Designing a minibinder for a DUF370 domain-containing protein

The target is a DUF370 domain-containing protein from Lachnospiraceae, possibly a single domain of it. Its binding site comprises an exposed strand edge and the neighbouring loops and helices.

Target sequence: MDVQVSTLCYIPKRNIKYYVAYAGAAIINDIQRKKDAGLVIDCTRGKKILSVVYLQSGEAVLVNTKLSTLHTRMEEAEKKEKE

Starting binder, 73 residues: SEEDLEIDRQILEVLLKREDEIIRRLEKGEGVTVFVIVPLKSRGGKIVPFTIGIASVDAFRELVQLYKEAVEQ

Structure prediction before any mutation:
Amino acid sequence: MDVQVSTLCYIPKRNIKYYVAYAGAAIINDIQRKKDAGLVIDCTRGKKILSVVYLQSGEAVLVNTKLSTLHTRMEEAEKKEKE
Amino acid sequence: SEEDLEIDRQILEVLLKREDEIIRRLEKGEGVTVFVIVPLKSRGGKIVPFTIGIASVDAFRELVQLYKEAVEQ
């Protein structure tokens, strides 16, 4: 199942490790380290970073999508997999 | 910042306190969503919710380590 994490950005659910708010020193500093290593995929389209989706690849996707919206889309994908 | 570390410490505390429950659910193949309520001193005690979605035991352990490193510097 693909999860829409942003406008025109879809990620297979199996590729997602965790998703979190773009907040706190742990996440903000880790995203900077990943930027320096070329491991950040920016899907914010220049808008404020609200959430981060960490991938199995080690890449991280930055989105302007609210965490509550991501949660809902993940739950919907989970339900479909059980059907 | 000090606010950022306050957030990290409170998130880590919840992840560790609920570790056994979270791992048990992840071992059953369930995705786990953790809701952490953080009162921020820097904002006069304003309560800020954080949602964390976790897909696997390995992902959980990685995330915990990330917060531990930030808190310990």

The binder's second strand pairs with the target's strand edge, with further contacts from its first strand and both helices. All structures and binding effects here are model predictions, and experiments might show otherwise. Each variant is made from, and compared with, the template, meaning the best design so far.

1. Q: What does tyrosine in place of Gly53 do in the binder's second strand? A: Predicted binding is improved, and this variant becomes the template. Tyr53 keeps glycine's backbone hydrogen bond to target Tyr19 and adds packing against target Ile16, Tyr19 and Met74. Covering this hydrophobic patch probably outweighs the loss of binder Thr33's hydrogen bond to target His71.

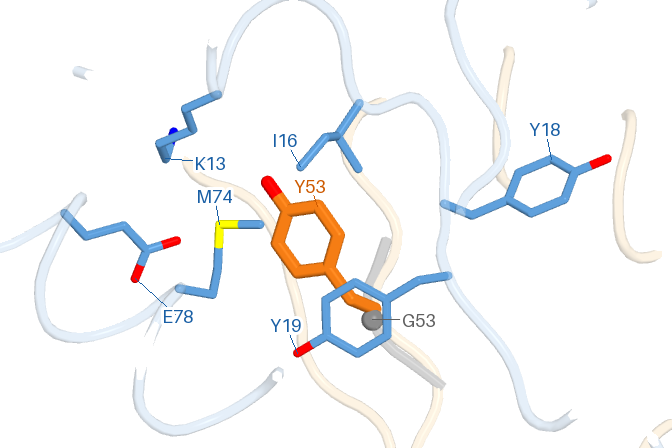
Tyrosine (new side chain, orange) in place of Gly53 (old residue, gray), with target Ile16, Tyr19 and Met74 in blue. Only one of the repeated predictions is pictured each time, with dashes for its possible hydrogen bonds; only those that persist from model to model count as bonds in the text.

2. Q: How does tyrosine in place of Leu63 fare in the second helix? A: It is inferior by the score, so leucine stays. Both residues pack against target Tyr18 and Val20, but binder Tyr67 loses contact with target Ile27. The bulkier ring may disturb how the helix sits.

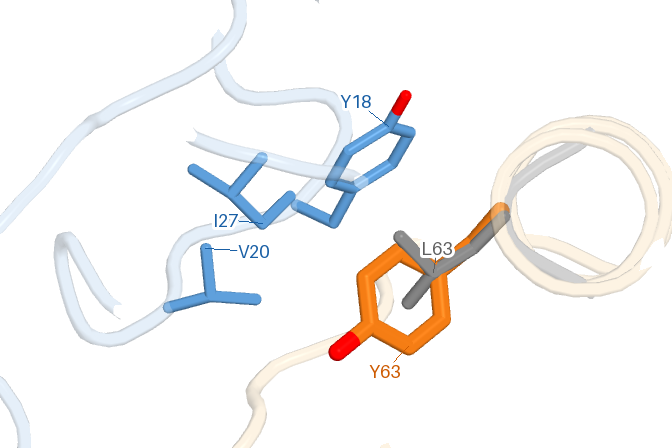
Tyrosine in place of Leu63, with target Tyr18, Val20 and Ile27.

3. Q: What follows from valine in place of Tyr53? A: The substitution is predicted to be severely damaging and is dropped. Tyrosine covered target Ile16, Tyr19 and Met74, whereas the valine variant cannot be placed reliably. Since glycine did allow a defined complex, valine's branching near the backbone may add to the cost of losing the ring.

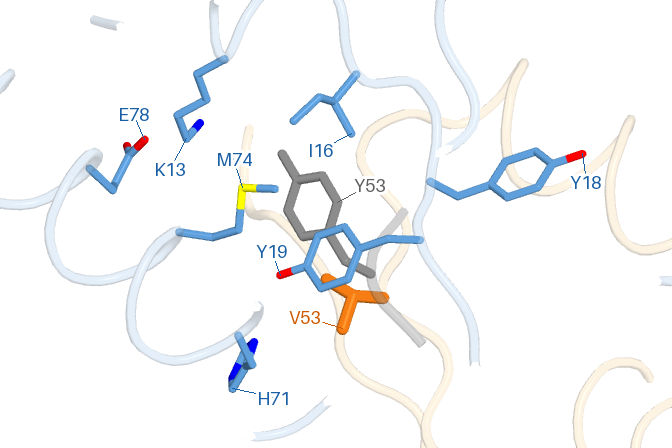
Valine in place of Tyr53, with target Ile16, Tyr19 and Met74.

4. Q: What happens with methionine in place of Glu30, threonine in place of Tyr53, aspartate in place of Glu62 and glutamate in place of Tyr67? A: Predicted binding is greatly reduced, and the template stands. No dependable complex emerges. Besides removing the ring at 53, the substitutions replace the salt-bridge partners of target Lys82 (Glu30) and Lys17 (Glu62), and the Tyr67 ring that lay against target Ala26 and Ile27. Their effects cannot be separated.

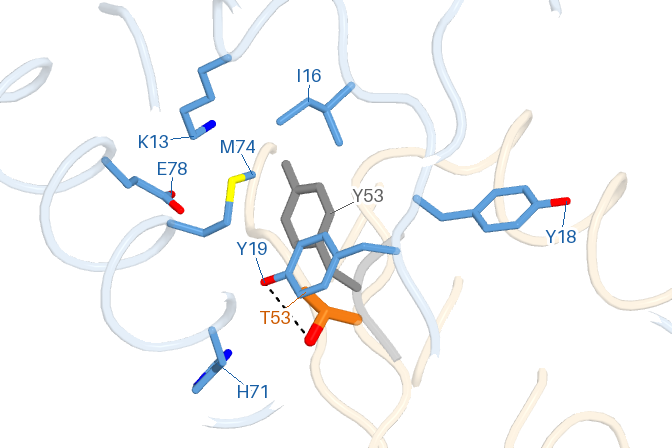
Threonine in place of Tyr53, with target Ile16, Tyr19 and Met74.

5. Q: What about glutamine in place of Ile7, serine in place of Phe50 and tryptophan in place of Glu62? A: This variant is far inferior by the score and is discarded. Ile7 rested on target Gly24, Phe50 covered Ala21 and Ala23, and Glu62 bonded to Lys17 and Tyr18. Their replacements only graze the target, and binder Leu63 leaves target Val20. Lost nonpolar packing and lost charge pairing may both contribute.

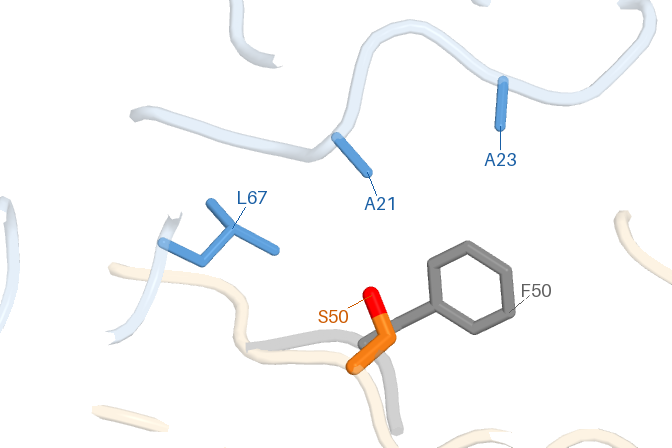
Serine in place of Phe50, with target Ala21, Ala23 and Leu67.

6. Q: How does the binder fare with tyrosine in place of Phe35, serine in place of Ala55, aspartate in place of Glu62 and phenylalanine in place of Leu63? A: Predicted binding is reduced, so none is kept. Position 35 trades packing on target His71 for a hydrogen bond, and Ser55 adds hydrogen bonds to target Gln56 and the backbone of Ile16 and Lys17. The shorter Asp62 keeps the salt bridge but loses target Tyr18. Phe63 retains leucine's contacts, while binder Ile52 loses target Val20. The new hydrogen bonds apparently fail to offset these losses.

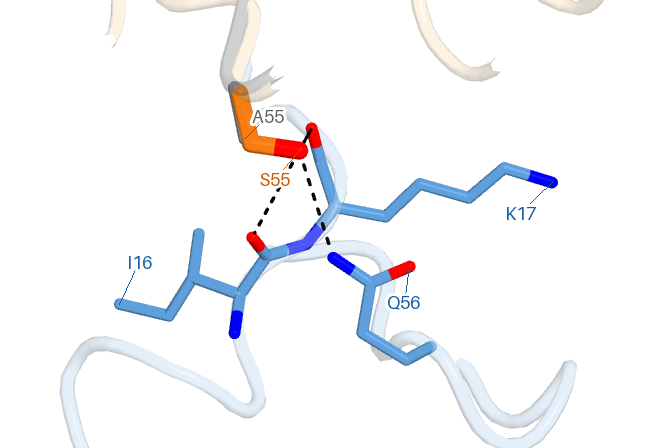
Serine in place of Ala55, with target Ile16, Lys17 and Gln56.

7. Q: What comes of glutamate in place of binder Lys17, serine in place of both Gly31 and Thr33, and glycine in place of Tyr53? A: The set is predicted to be damaging and is not kept. Position 17 has no lasting target contact either way. Ser31 gains hydrogen bonds to target Lys13 and Glu78, and Ser33 exchanges packing on target His71 for a hydrogen bond. However, the ring packing at 53 disappears, a likely cost, as does binder Glu30's salt bridge to target Lys82.

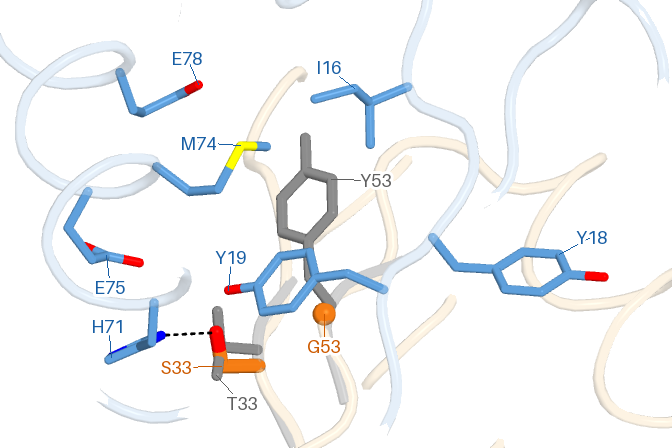
Glycine in place of Tyr53 and serine in place of Thr33, with target Tyr19, His71 and Met74.

8. Q: What results from lysine in place of Arg43, valine in place of Pro49 and tryptophan in place of Tyr53? A: The variant is superior by the score, and all three enter the template. Trp53 preserves tyrosine's contacts, reaches target Lys13 and hydrogen-bonds to target Glu78. Loop position 43 still has no stable contact, and Val49 merely brushes target Leu67. The larger ring with its NH donor is the likeliest cause, though it is not tested alone.

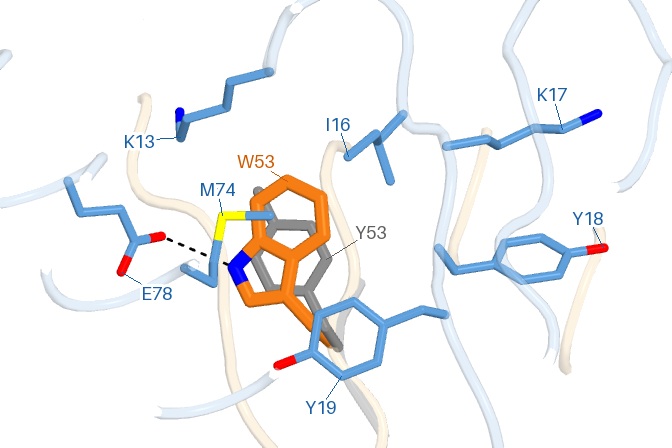
Tryptophan in place of Tyr53, with target Lys13, Ile16, Tyr19, Met74 and Glu78.

9. Q: What is the effect of serine in place of Leu63? A: Predicted binding is sharply reduced, and leucine remains. Serine still meets target Tyr18 but not Val20. Binder Glu62 also loses its hydrogen bond to target Tyr18, and Trp53 its packing on target Lys13. A small polar residue probably leaves this hydrophobic spot underfilled.

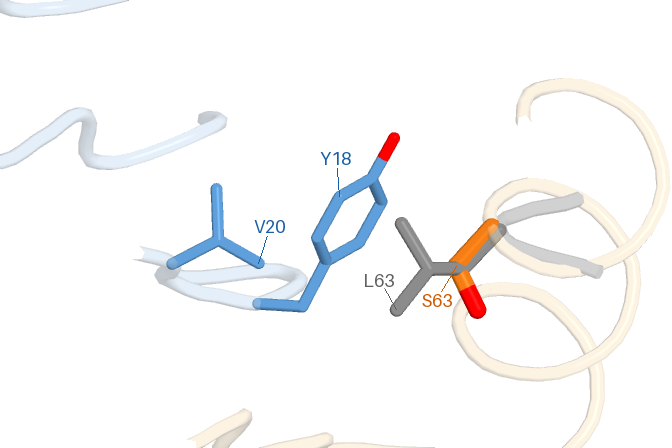
Serine in place of Leu63, with target Tyr18 and Val20.

10. Q: What about methionine in place of Trp53, with valine in place of both Glu62 and Leu63? A: By the score this is far inferior, so the template stays. No trustworthy binding arrangement is found. Methionine lacks the ring and the donor for target Glu78, Val62 cannot pair with the charge on target Lys17, and Val63 may be too short for target Val20. Any of these could contribute.

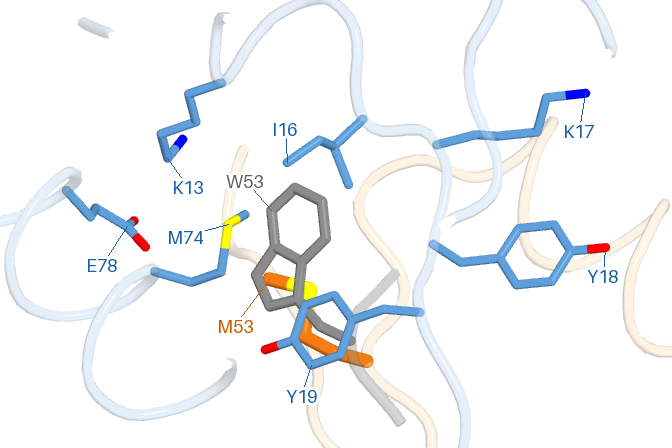
Methionine in place of Trp53, with target Tyr19, Met74 and Glu78.

11. Q: What happens with alanine in place of Asp8, serine in place of Thr33, isoleucine in place of Thr51 and glycine in place of Trp53? A: The combination is predicted to be highly damaging and is dropped. Ala8 loses aspartate's hydrogen bonds to the backbone of target Ala25 and Ala26, Gly53 keeps only the strand pairing, and binder Leu63 leaves target Val20. At target His71, Ile51 adds packing and Ser33 swaps packing for a hydrogen bond, apparently too little to compensate.

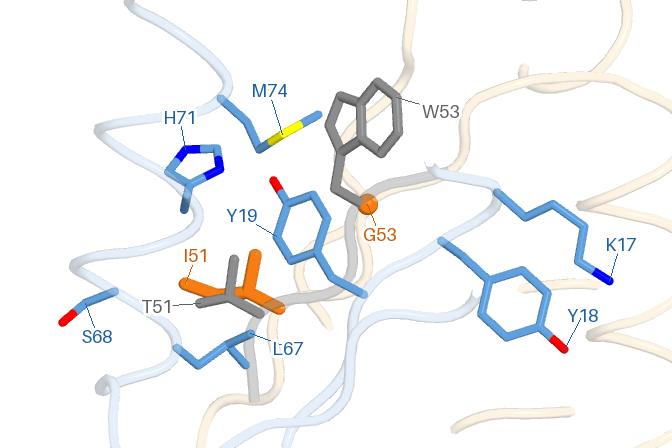
Glycine in place of Trp53 and isoleucine in place of Thr51, with target Tyr19, Leu67, His71 and Met74.

12. Q: What follows from histidine in place of Asp4, phenylalanine in place of Leu5, leucine in place of Asp8 and glutamine in place of Thr33? A: Predicted binding is much reduced, and none carries forward. The binder's placement becomes uncertain. In the template, Thr33 meets target His71, and the first-helix residues face target Gly24 to Ala26. Aspartate suits the free backbone NH groups at the start of a helix, so losing Asp8 is a plausible but unproven cause.

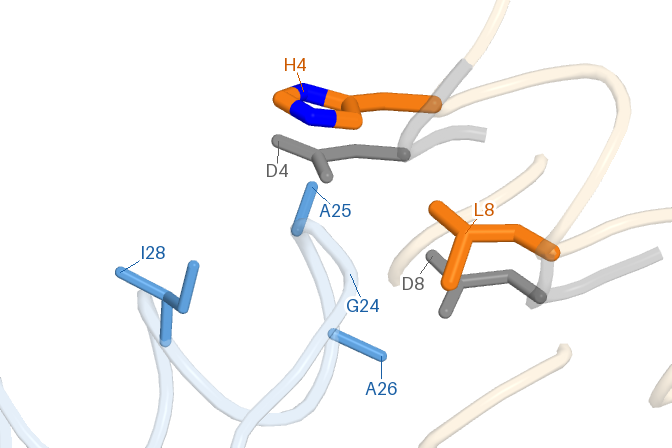
Leucine in place of Asp8 and histidine in place of Asp4, with target Gly24, Ala25 and Ala26.

13. Q: How do alanine in place of Trp53, leucine in place of Ala59 and phenylalanine in place of Leu66 fare? A: They are far inferior by the score and are discarded. The complex cannot be modelled with confidence. Alanine presumably uncovers tryptophan's patch, while larger residues at 59 and 66 may crowd their template partners, target Lys17 and Asp30.

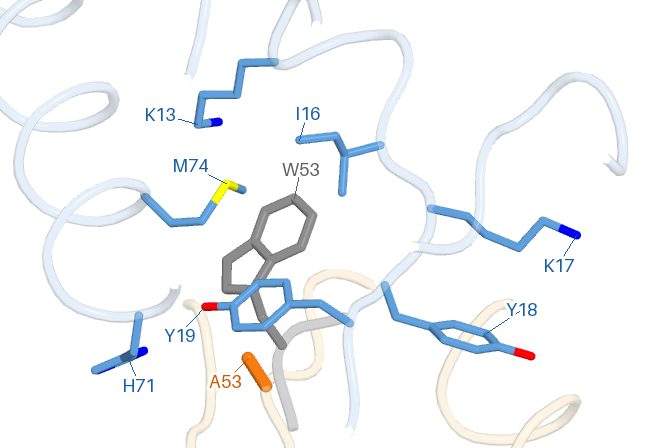
Alanine in place of Trp53, with target Ile16, Tyr19 and Met74.

14. Q: What comes of proline in place of Ile37, lysine in place of Pro39, leucine in place of Phe50 and proline in place of Thr51? A: Predicted binding is improved, and all four join the template. First-strand positions 37 and 39 make no persistent target contact before or after. Leu50 keeps target Ala21 and trades Ala23 for Leu67, while Pro51 keeps target Leu67 and adds His71. Better nonpolar packing against this target helix may explain the gain.

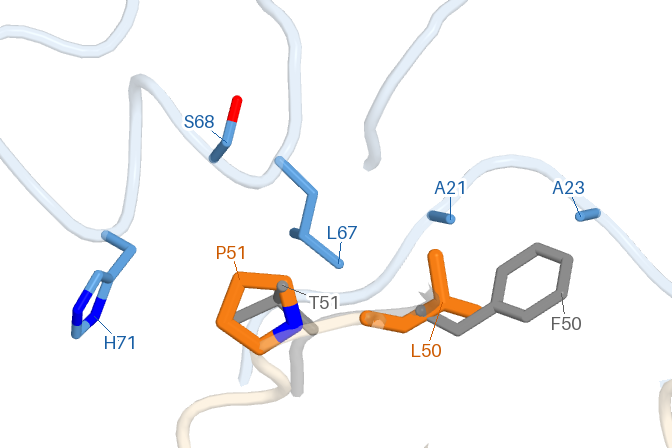
Proline in place of Thr51 and leucine in place of Phe50, with target Ala21, Leu67 and His71.

15. Q: What does phenylalanine in place of Leu50 do? A: Predicted binding is essentially unchanged, so leucine stays. Phenylalanine retains target Ala21 and Leu67 and regains Ala23. Either hydrophobic residue seems to serve, suggesting that Leu50 did not drive the preceding gain.

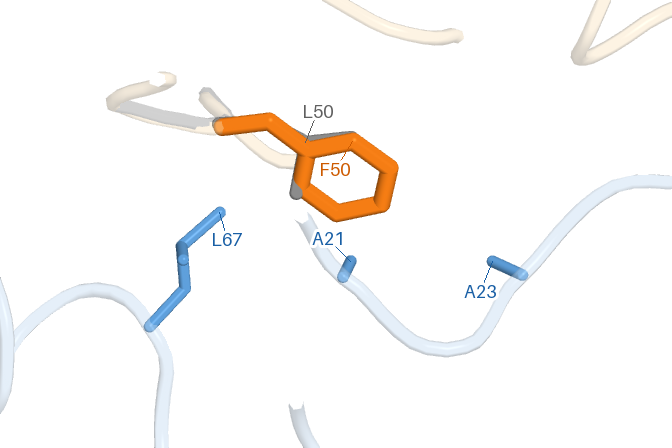
Phenylalanine in place of Leu50, with target Ala21, Ala23 and Leu67.

16. Q: How does valine in place of Glu30 fare in a binder loop? A: It is predicted to be tolerated, without gain, and is not adopted. In this template Glu30 only skims target Lys82, and valine makes no lasting contact, so there is probably little to lose.

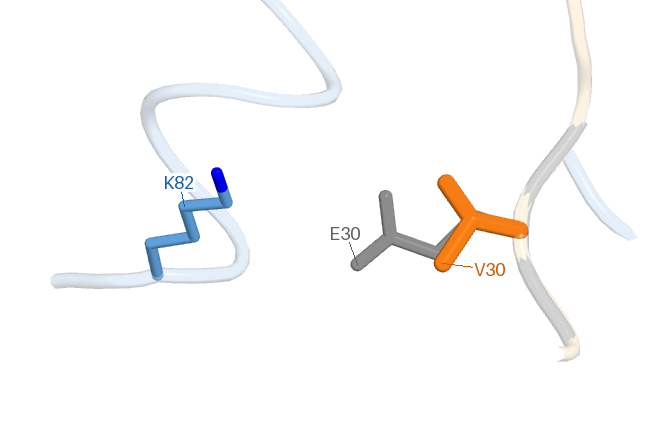
Valine in place of Glu30, with target Lys82.

17. Q: What is the effect of aspartate in place of Ala55, in the loop after the second strand? A: The variant is about level by the score, and alanine stays. Asp55 keeps the packing and backbone hydrogen bond with target Lys17 and adds a hydrogen bond to target Gln56, while binder Trp53 loses target Lys13. These changes may cancel.

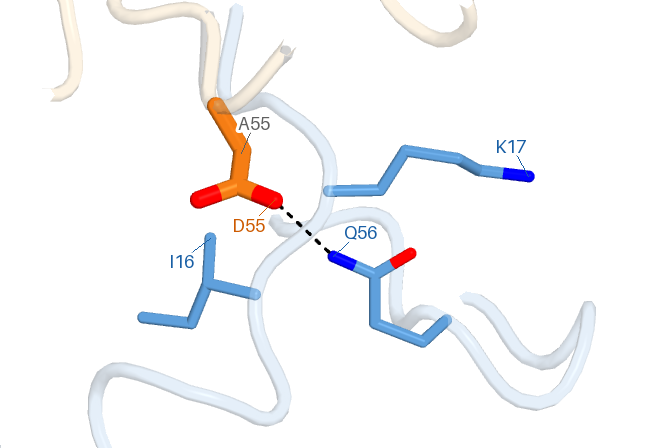
Aspartate in place of Ala55, with target Ile16, Lys17 and Gln56.

The best design is variant 14, far superior to the start by the score and with a confidently predicted interface. It carries Pro37, Lys39, Lys43, Val49, Leu50, Pro51 and Trp53.

Final sequence: SEEDLEIDRQILEVLLKREDEIIRRLEKGEGVTVFVPVKLKSKGGKIVVLPIWIASVDAFRELVQLYKEAVEQ

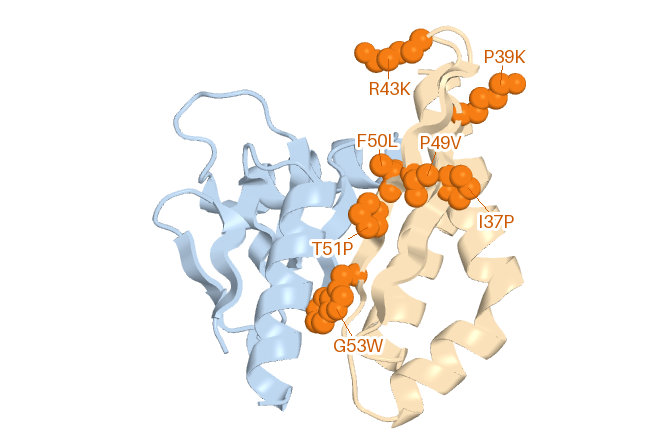
The final complex, with the target pale blue, the binder pale orange and side chains that differ from the start as orange spheres.

The predictions favor a binder whose backbone pairs with target Lys17 and Tyr19, with a large aromatic residue at 53 covering target Ile16, Tyr19 and Met74. Tyrosine serves, and tryptophan also bonds to target Glu78. At 63 they favor leucine against target Tyr18 and Val20, over both smaller serine and bulkier tyrosine. Leucine or phenylalanine suits 50.

Evidence from combined substitutions also points to proline at 51 against target Leu67 and His71, glutamate at 62 for target Lys17 and Tyr18, and aspartate at 8 for the backbone of target Ala25 and Ala26. Binder loop positions 30 and 55 allow some variation. The predictions argue against removing the ring at 53, resizing 63, or giving up nonpolar packing in exchange for extra hydrogen bonds.